Reshaping a minibinder for a mussel lectin

The surface this binder covers is a mix of greasy side chains and exposed backbone, formed by helices, loops and a short stretch of strand. It belongs to a C-type lectin domain-containing protein from the mussel Mytilus, and the binder is a helical miniprotein of 70 residues. Every structure and outcome here is computed, and none is measured.

The target sequence: MAKQLFTCLLYVSILVSVYSDCPLGFMRFQESCYAILPVKVSWAEALRLCQAFQAKLAWIDSAIEDKFIEGMLNRYHDSIATAEVWMGGTDMLIEGIWVWADTLKPFTYTNWFPGEPNNEHGQHCLGLFRDKGFKWDDNRCELKMAPLCKAT

The starting binder: DEQKEQLAILVQELFQALEEELKENDVPETLKEFYKQLQEEIDSNDASFDKLEMLVMALMQLLKAIAKQQ

Co-folded model of the target and the binder:
Amino acid sequence: MAKQLFTCLLYVSILVSVYSDCPLGFMRFQESCYAILPVKVSWAEALRLCQAFQAKLAWIDSAIEDKFIEGMLNRYHDSIATAEVWMGGTDMLIEGIWVWADTLKPFTYTNWFPGEPNNEHGQHCLGLFRDKGFKWDDNRCELKMAPLCKAT
Amino acid sequence: DEQKEQLAILVQELFQALEEELKENDVPETLKEFYKQLQEEIDSNDASFDKLEMLVMALMQLLKAIAKQQ
């Protein structure tokens, strides 16, 4: 009786640990954790801020992940004070070749708003349009936007 | 609406706790700037429930980050 209860509680504790391992203040999706921060920062500041929380400026690997992020950001749509949300994508190393800053790997999945990226000089950082369904835009890296942080 | 008011109280308690931690610890400038912006967000008027939720999440992350500096 007591040994079976102890084993059951141990098993439940292990399962809870596996399924609830996001940092405090992050929302879980699959094996990743996400936080939208209510601040206005440049893209470079966004990189540093996410790192301070032991996360990275977010990247998107699949349509399923993109749909979750869209749903999460839509929940907070009216509370996001910026026109776009910063993501970890950039083409500042080679214009037109978009990579994720953390890995320097090229984009495989994309969800550009129609006509984007427009390849205008000076727009080397990835943002999500708040008022266009959080589809993707290239923008000036010095603009102040709310960042989305991701941890694994 | 009662849940919103309790959340607003929690936000105020977290700000008070963080104010003490920021004065008593050597905190990176990035985190001090983050805290300042969070204060400006709450001071900007009638915070919605979702805004208060975002603030709680951000304030808890900041508190964890300061604890990690020790």

The binder's second helix lies across the target's L37, P38, V39, L49 and F53. Its third helix runs from the target's R75, Y76 and S79 past P38 to L24 and F53. Each mutant is made from the best design so far and compared with it.

The first mutant is F34L, in the second helix, where the phenylalanine rests against the target's L37, V39, L49 and F53. This binder is predicted to underperform the starting design. Leucine keeps most of those partners but loses L37, and the pose shifts, drawing the binder's L31 and L38 off the target. The smaller side chain probably underfills this hydrophobic patch.

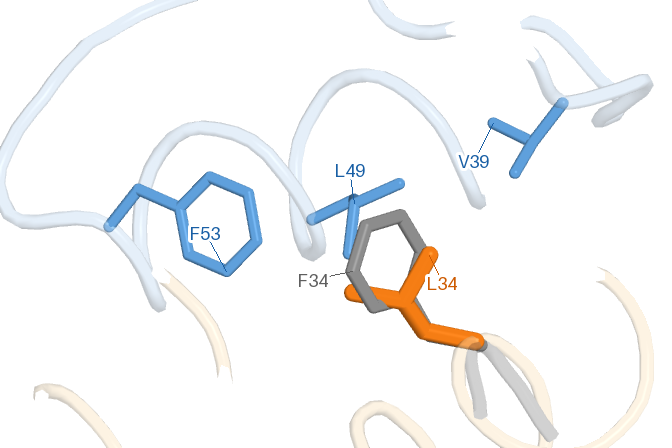
F34L beside target V39, L49 and F53, with the old binder laid onto the new pose, the old side chain gray, the new one orange and target residues blue. Here and below, any dashes link polar atoms that lie close in one sampled model; the text follows the consensus of the predictions, so the two can differ.

M54L/M57N changes the third helix, where M54 touches the target's I36, P38, Y76 and S79, and M57 touches G25. The binder ends up binding better in the model, and both mutations carry forward. L54 keeps all but S79, while N57 still meets G25. Leucine may fill the same space with less flexibility to give up, and asparagine may suit a spot beside exposed backbone, but their effects cannot be separated.

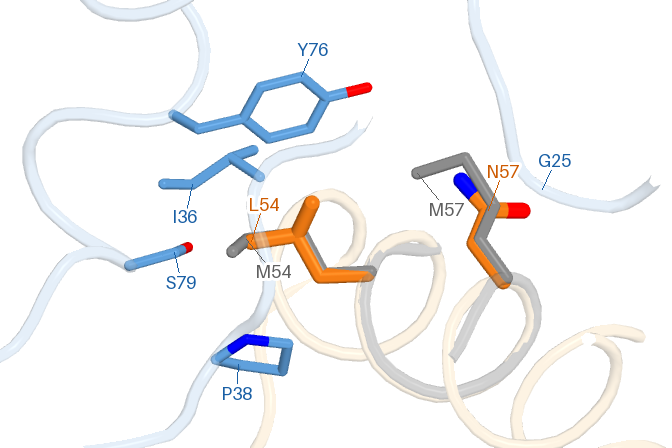
M54L/M57N with target G25, I36, P38, Y76 and S79, the old binder laid onto the new pose.

E20R/A58L replaces a first-helix glutamate that touches the target's M1 and a third-helix alanine that sits on its P38. With these changes, predicted binding is badly compromised. R20 finds no lasting partner. L58 reaches the target's L37 as well as P38, but the binder's D50, K51 and E53 lose contacts with target Y76 and S79. The extra bulk may lever that end of the helix away.

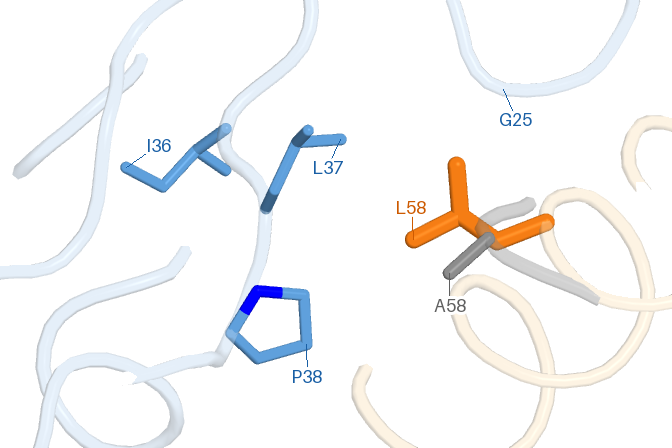
A58L with target G25, I36, L37 and P38.

E20Y/F34L revisits the glutamate by the target's M1 and the phenylalanine on its hydrophobic patch. According to the prediction, the pair makes the binder much worse at holding the target. The model cannot place it reliably. F34L is already unfavorable alone, and the tyrosine's share is unclear.

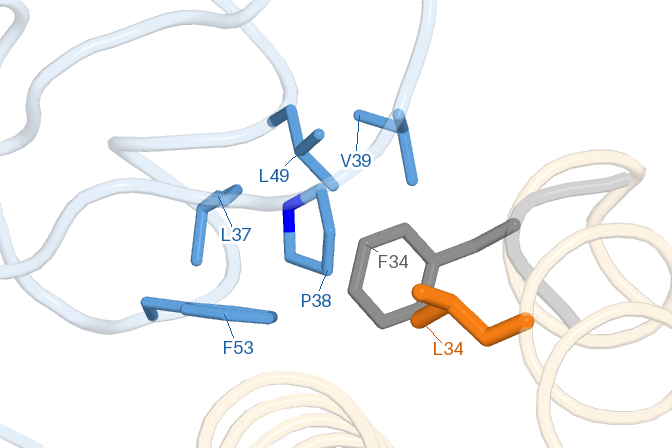
F34L with target L37, P38, V39, L49 and F53.

S48N alters the loop before the third helix, where serine only grazes the target's S79. This mutant is expected to fall far short of the best design so far. No dependable binding arrangement emerges, which so light a contact does not explain. Serine often caps the start of a helix, so it may be shaping the binder itself.

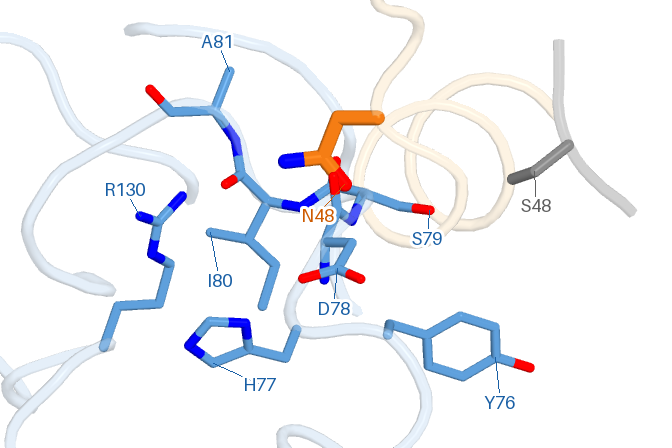
S48N near target Y76, S79 and I80, with the mutant laid onto the earlier design's pose.

With E41H, the position is a second-helix glutamate that brushes the target's P38 and K40. The modelled binder ends up binding about as well as before, and the mutation is left behind. Histidine forms a hydrogen bond to the backbone of P38, while the binder's E20 and M60 lose contacts elsewhere. A new bond at the rim may be worth little when water can supply the same thing.

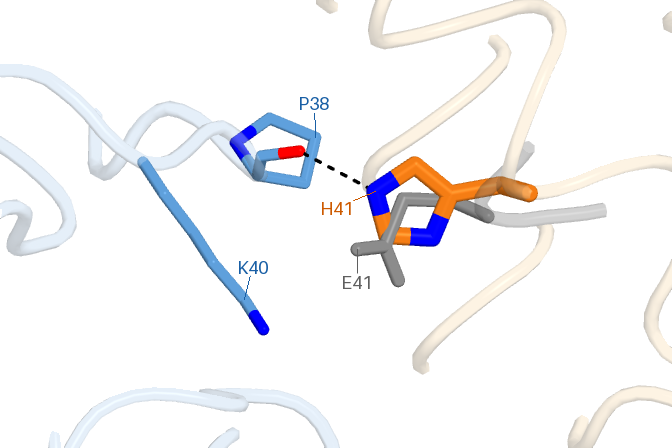
E41H with target P38 and K40.

F34L/D50W changes the phenylalanine on the hydrophobic patch together with a third-helix aspartate that forms a salt bridge with the target's R75 and touches Y76. Binding would probably be severely weakened. The prediction settles on no convincing complex. Tryptophan may be too large here, but F34L brings its own penalty.

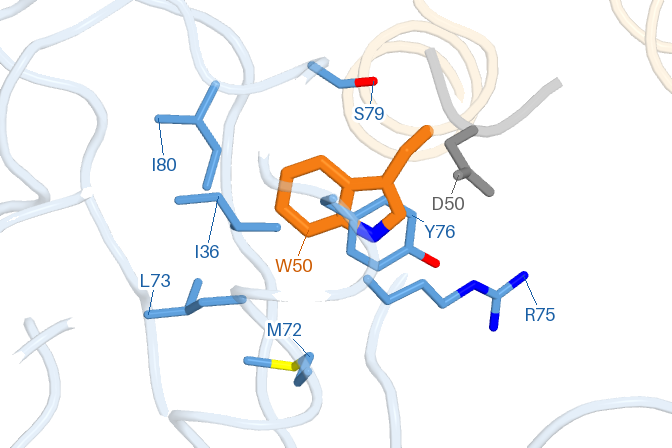
D50W near target R75, Y76 and S79, with the mutant laid onto the earlier design's pose.

D50E/Q61S pairs that same aspartate with a third-helix glutamine, which hydrogen bonds to the backbone of the target's L24 and touches L24, F26 and F53. The prediction has this binder holding the target better, so both mutations stay. E50 remains on Y76 without the salt bridge, and S61 keeps the backbone bond and F53. The binder's K64 now reaches target L24, and its L31 reaches target A52. The shorter serine may let the helices settle closer, though neither mutation is tested alone.

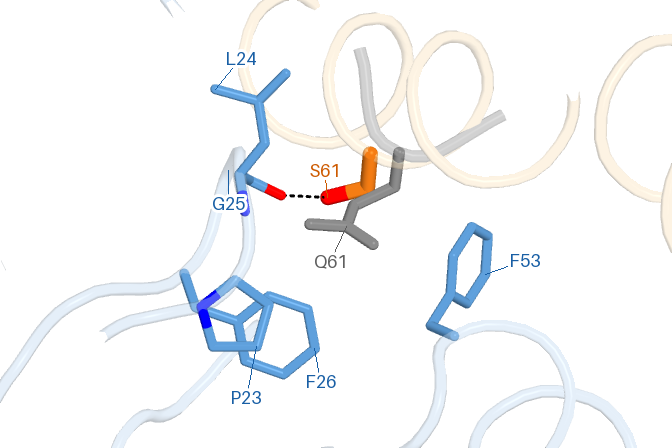
Q61S with target P23, L24, G25, F26 and F53.

L31I/S61V swaps a second-helix leucine on the target's A52 and F53, and the serine bonded to its L24 backbone. This binder is predicted to match the best design so far, which stays in place. I31 has no consistent contact, and V61 trades the hydrogen bond for packing against the target's G25, F26 and F53. Gains and losses may cancel.

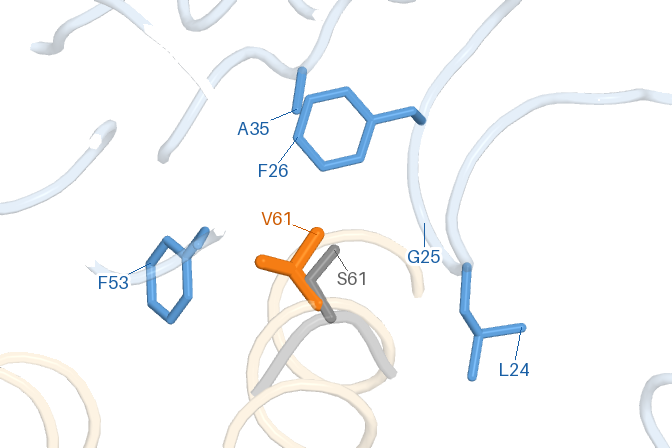
S61V with target L24, G25, F26, A35 and F53.

L31V/M60R changes that leucine again, along with a third-helix methionine lying on the target's L24. The computed binder ends up binding far worse. V31 hardly reaches target A52, and although R60 still touches L24, the binder's T30, L38 and K64 all lose contacts. Since isoleucine at 31 is tolerated with little contact, a charge beside the greasy L24 is a plausible cause, but an unproven one.

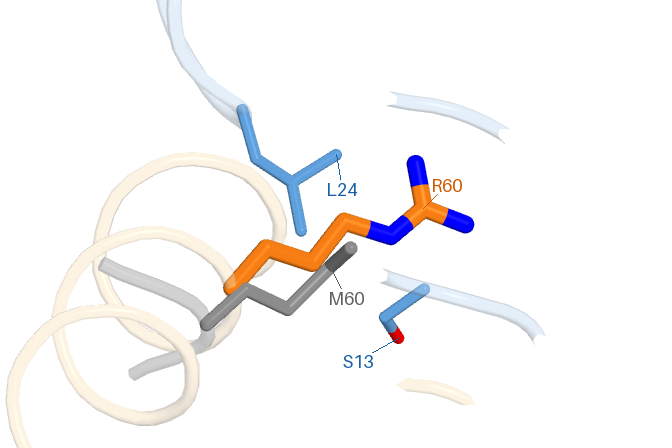
M60R with target S13 and L24.

In L10Q/E50N, the first-helix leucine has no regular partner on the target, and the glutamate rests on its Y76. Binding would probably be unchanged, and neither mutation is kept. Q10 also stays clear, while N50 keeps Y76 and hydrogen bonds to the backbone of target R75. Position 50 seems not to need a negative charge.

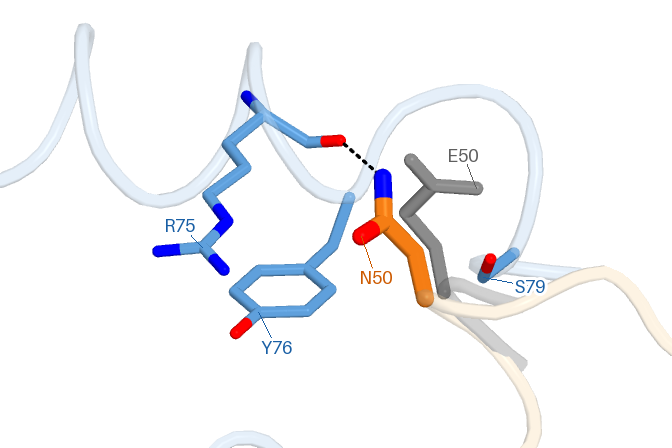
E50N with target R75, Y76 and S79.

K51R/L62T involves two third-helix residues: a lysine that packs against and hydrogen bonds with the target's S79, and a leucine at the fringe of its F53. According to the model, the pair makes the binder worse at holding the target. Both new residues keep the old contacts, so these offer no explanation. Threonine is a poorer helix former than leucine and may unsettle the binder.

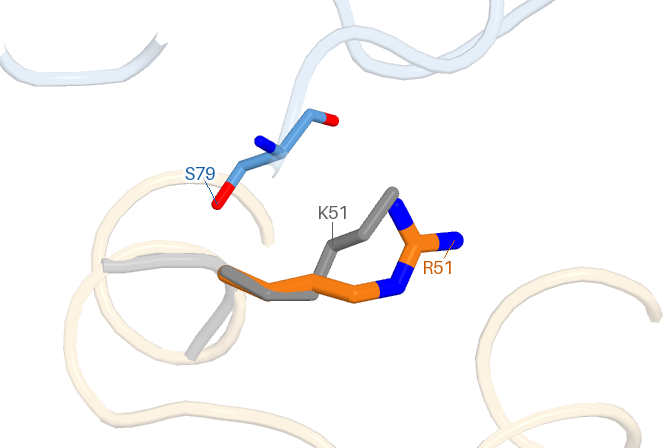
K51R with target S79.

L31F/L63Q replaces the leucine on the target's A52 and F53 and a third-helix leucine on its F6. This mutant is expected to perform on a par with the best design so far and is set aside. F31 touches only A52, and Q63 leaves F6, suggesting that neither lost contact is essential.

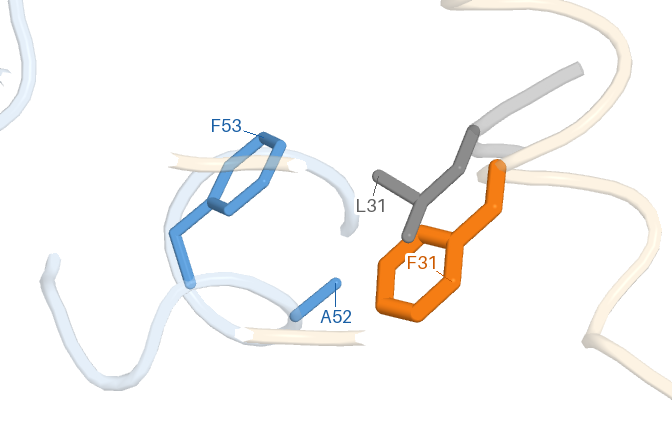
L31F with target A52 and F53.

L31R/K64W takes the same leucine at 31 and the third-helix lysine lying against the target's L24. The binder ends up with weaker predicted binding. R31 exchanges its packing for a hydrogen bond to the backbone of target A52, and W64 stays on L24 without finding a new partner. Either a charge beside the hydrophobic patch or the bulky ring could be responsible.

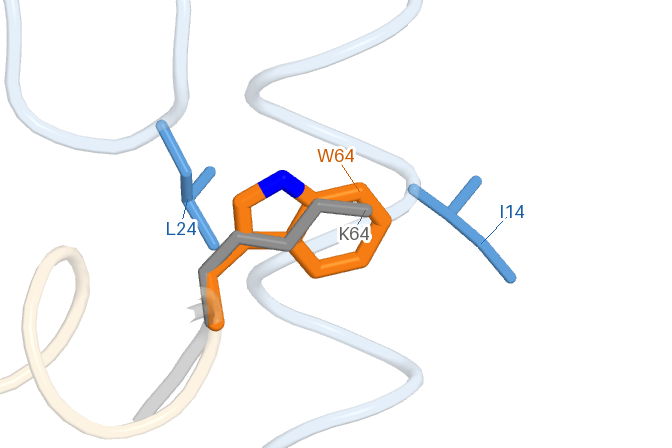
K64W with target I14 and L24.

E13D/L63M changes a first-helix glutamate that skims the target's L5 and the leucine on its F6. Binding would probably be about the same, so the best design so far stands. The pose shifts and neither new residue stays in touch with the target, again suggesting that these contacts near its N-terminus matter little.

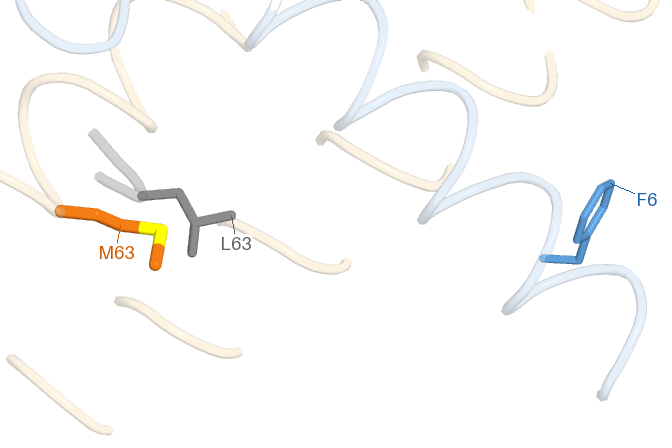
L63M with target F6.

F34H puts a different ring in place of the phenylalanine on the target's L37, V39, L49 and F53. The prediction is a binder worse at holding the target. Like leucine, histidine misses L37. The binder's L31 also comes away, and its Q37 loses a hydrogen bond to the backbone of target K40. A smaller, more polar ring seems a poor fit for this patch.

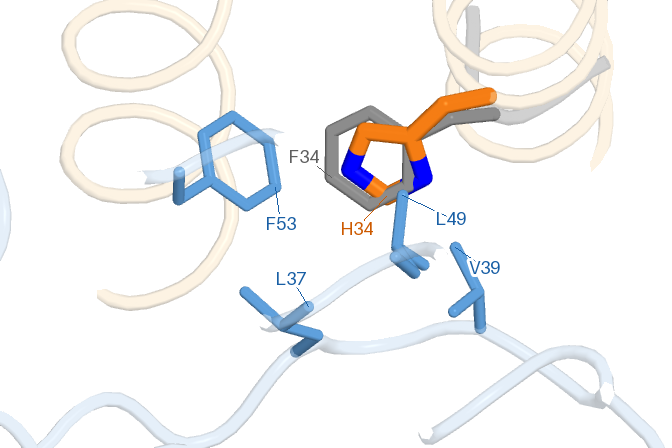
F34H with target L37, V39, L49 and F53.

Q37G/L54F alters that second-helix glutamine, which touches the target's V39 and bonds to its K40 backbone, and the leucine on its I36, P38 and Y76. This binder is predicted to underperform the best design so far by a wide margin. Its placement on the target becomes uncertain. Glycine removes the bonding side chain and tends to loosen helices, while phenylalanine may crowd its site, so either could be at fault.

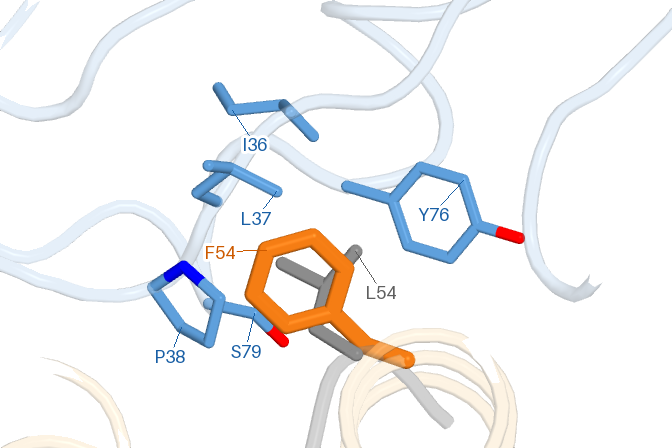
L54F with target I36, L37, P38, Y76 and S79.

K64Q replaces the lysine that lies against the target's L24. The binder ends up binding better in the prediction, and the mutation is kept. Glutamine preserves that packing and adds hydrogen bonds to the target's S17 and the backbone of L24. Its amide can both donate and accept hydrogen bonds, which probably suits this spot better than lysine's charged tip.

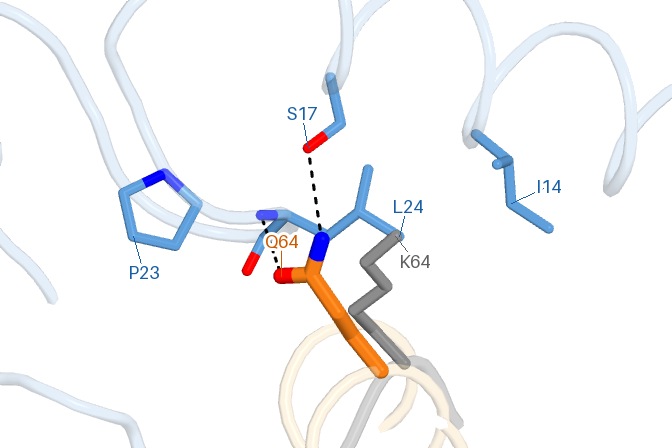
K64Q with target I14, S17, P23 and L24.

The best design overall carries D50E/M54L/M57N/Q61S/K64Q, all in the third helix. It has a confidently modelled interface and is predicted to bind far better than the starting design.

Its sequence: DEQKEQLAILVQELFQALEEELKENDVPETLKEFYKQLQEEIDSNDASFEKLELLVNALMSLLQAIAKQQ

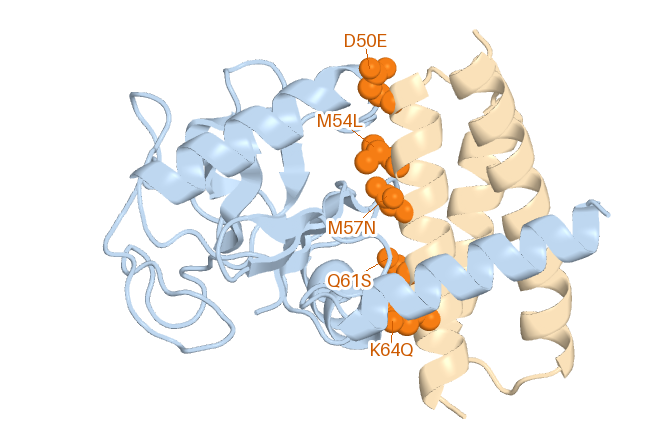
The final complex, with the target pale blue, the binder pale orange and the side chains that differ from the start as orange spheres.

The predictions favor a hydrophobic center with compact polar residues around it. Binder position 34 does best as phenylalanine, spanning the target's L37, V39, L49 and F53, with a sizeable hydrophobic residue nearby at 31. Around target P38, the favored design has leucine at 54 and a small alanine at 58. Along the target's L24 and G25, it has asparagine at 57, methionine at 60, serine at 61 and, on the clearest evidence, glutamine at 64. The binder's Q37, K51 and E53 add polar links to target K40, S79, R75 and Y76, while position 50 accepts an acid or a small amide.

The clearest things to avoid are leucine or histidine at 34 and asparagine in place of the binder's S48. Extra bulk at 50, 54, 58 or 64, arginine at 31 or 60, glycine at 37 and the K51R/L62T pair are also disfavored in the predictions, though each of these mutations is seen only alongside another.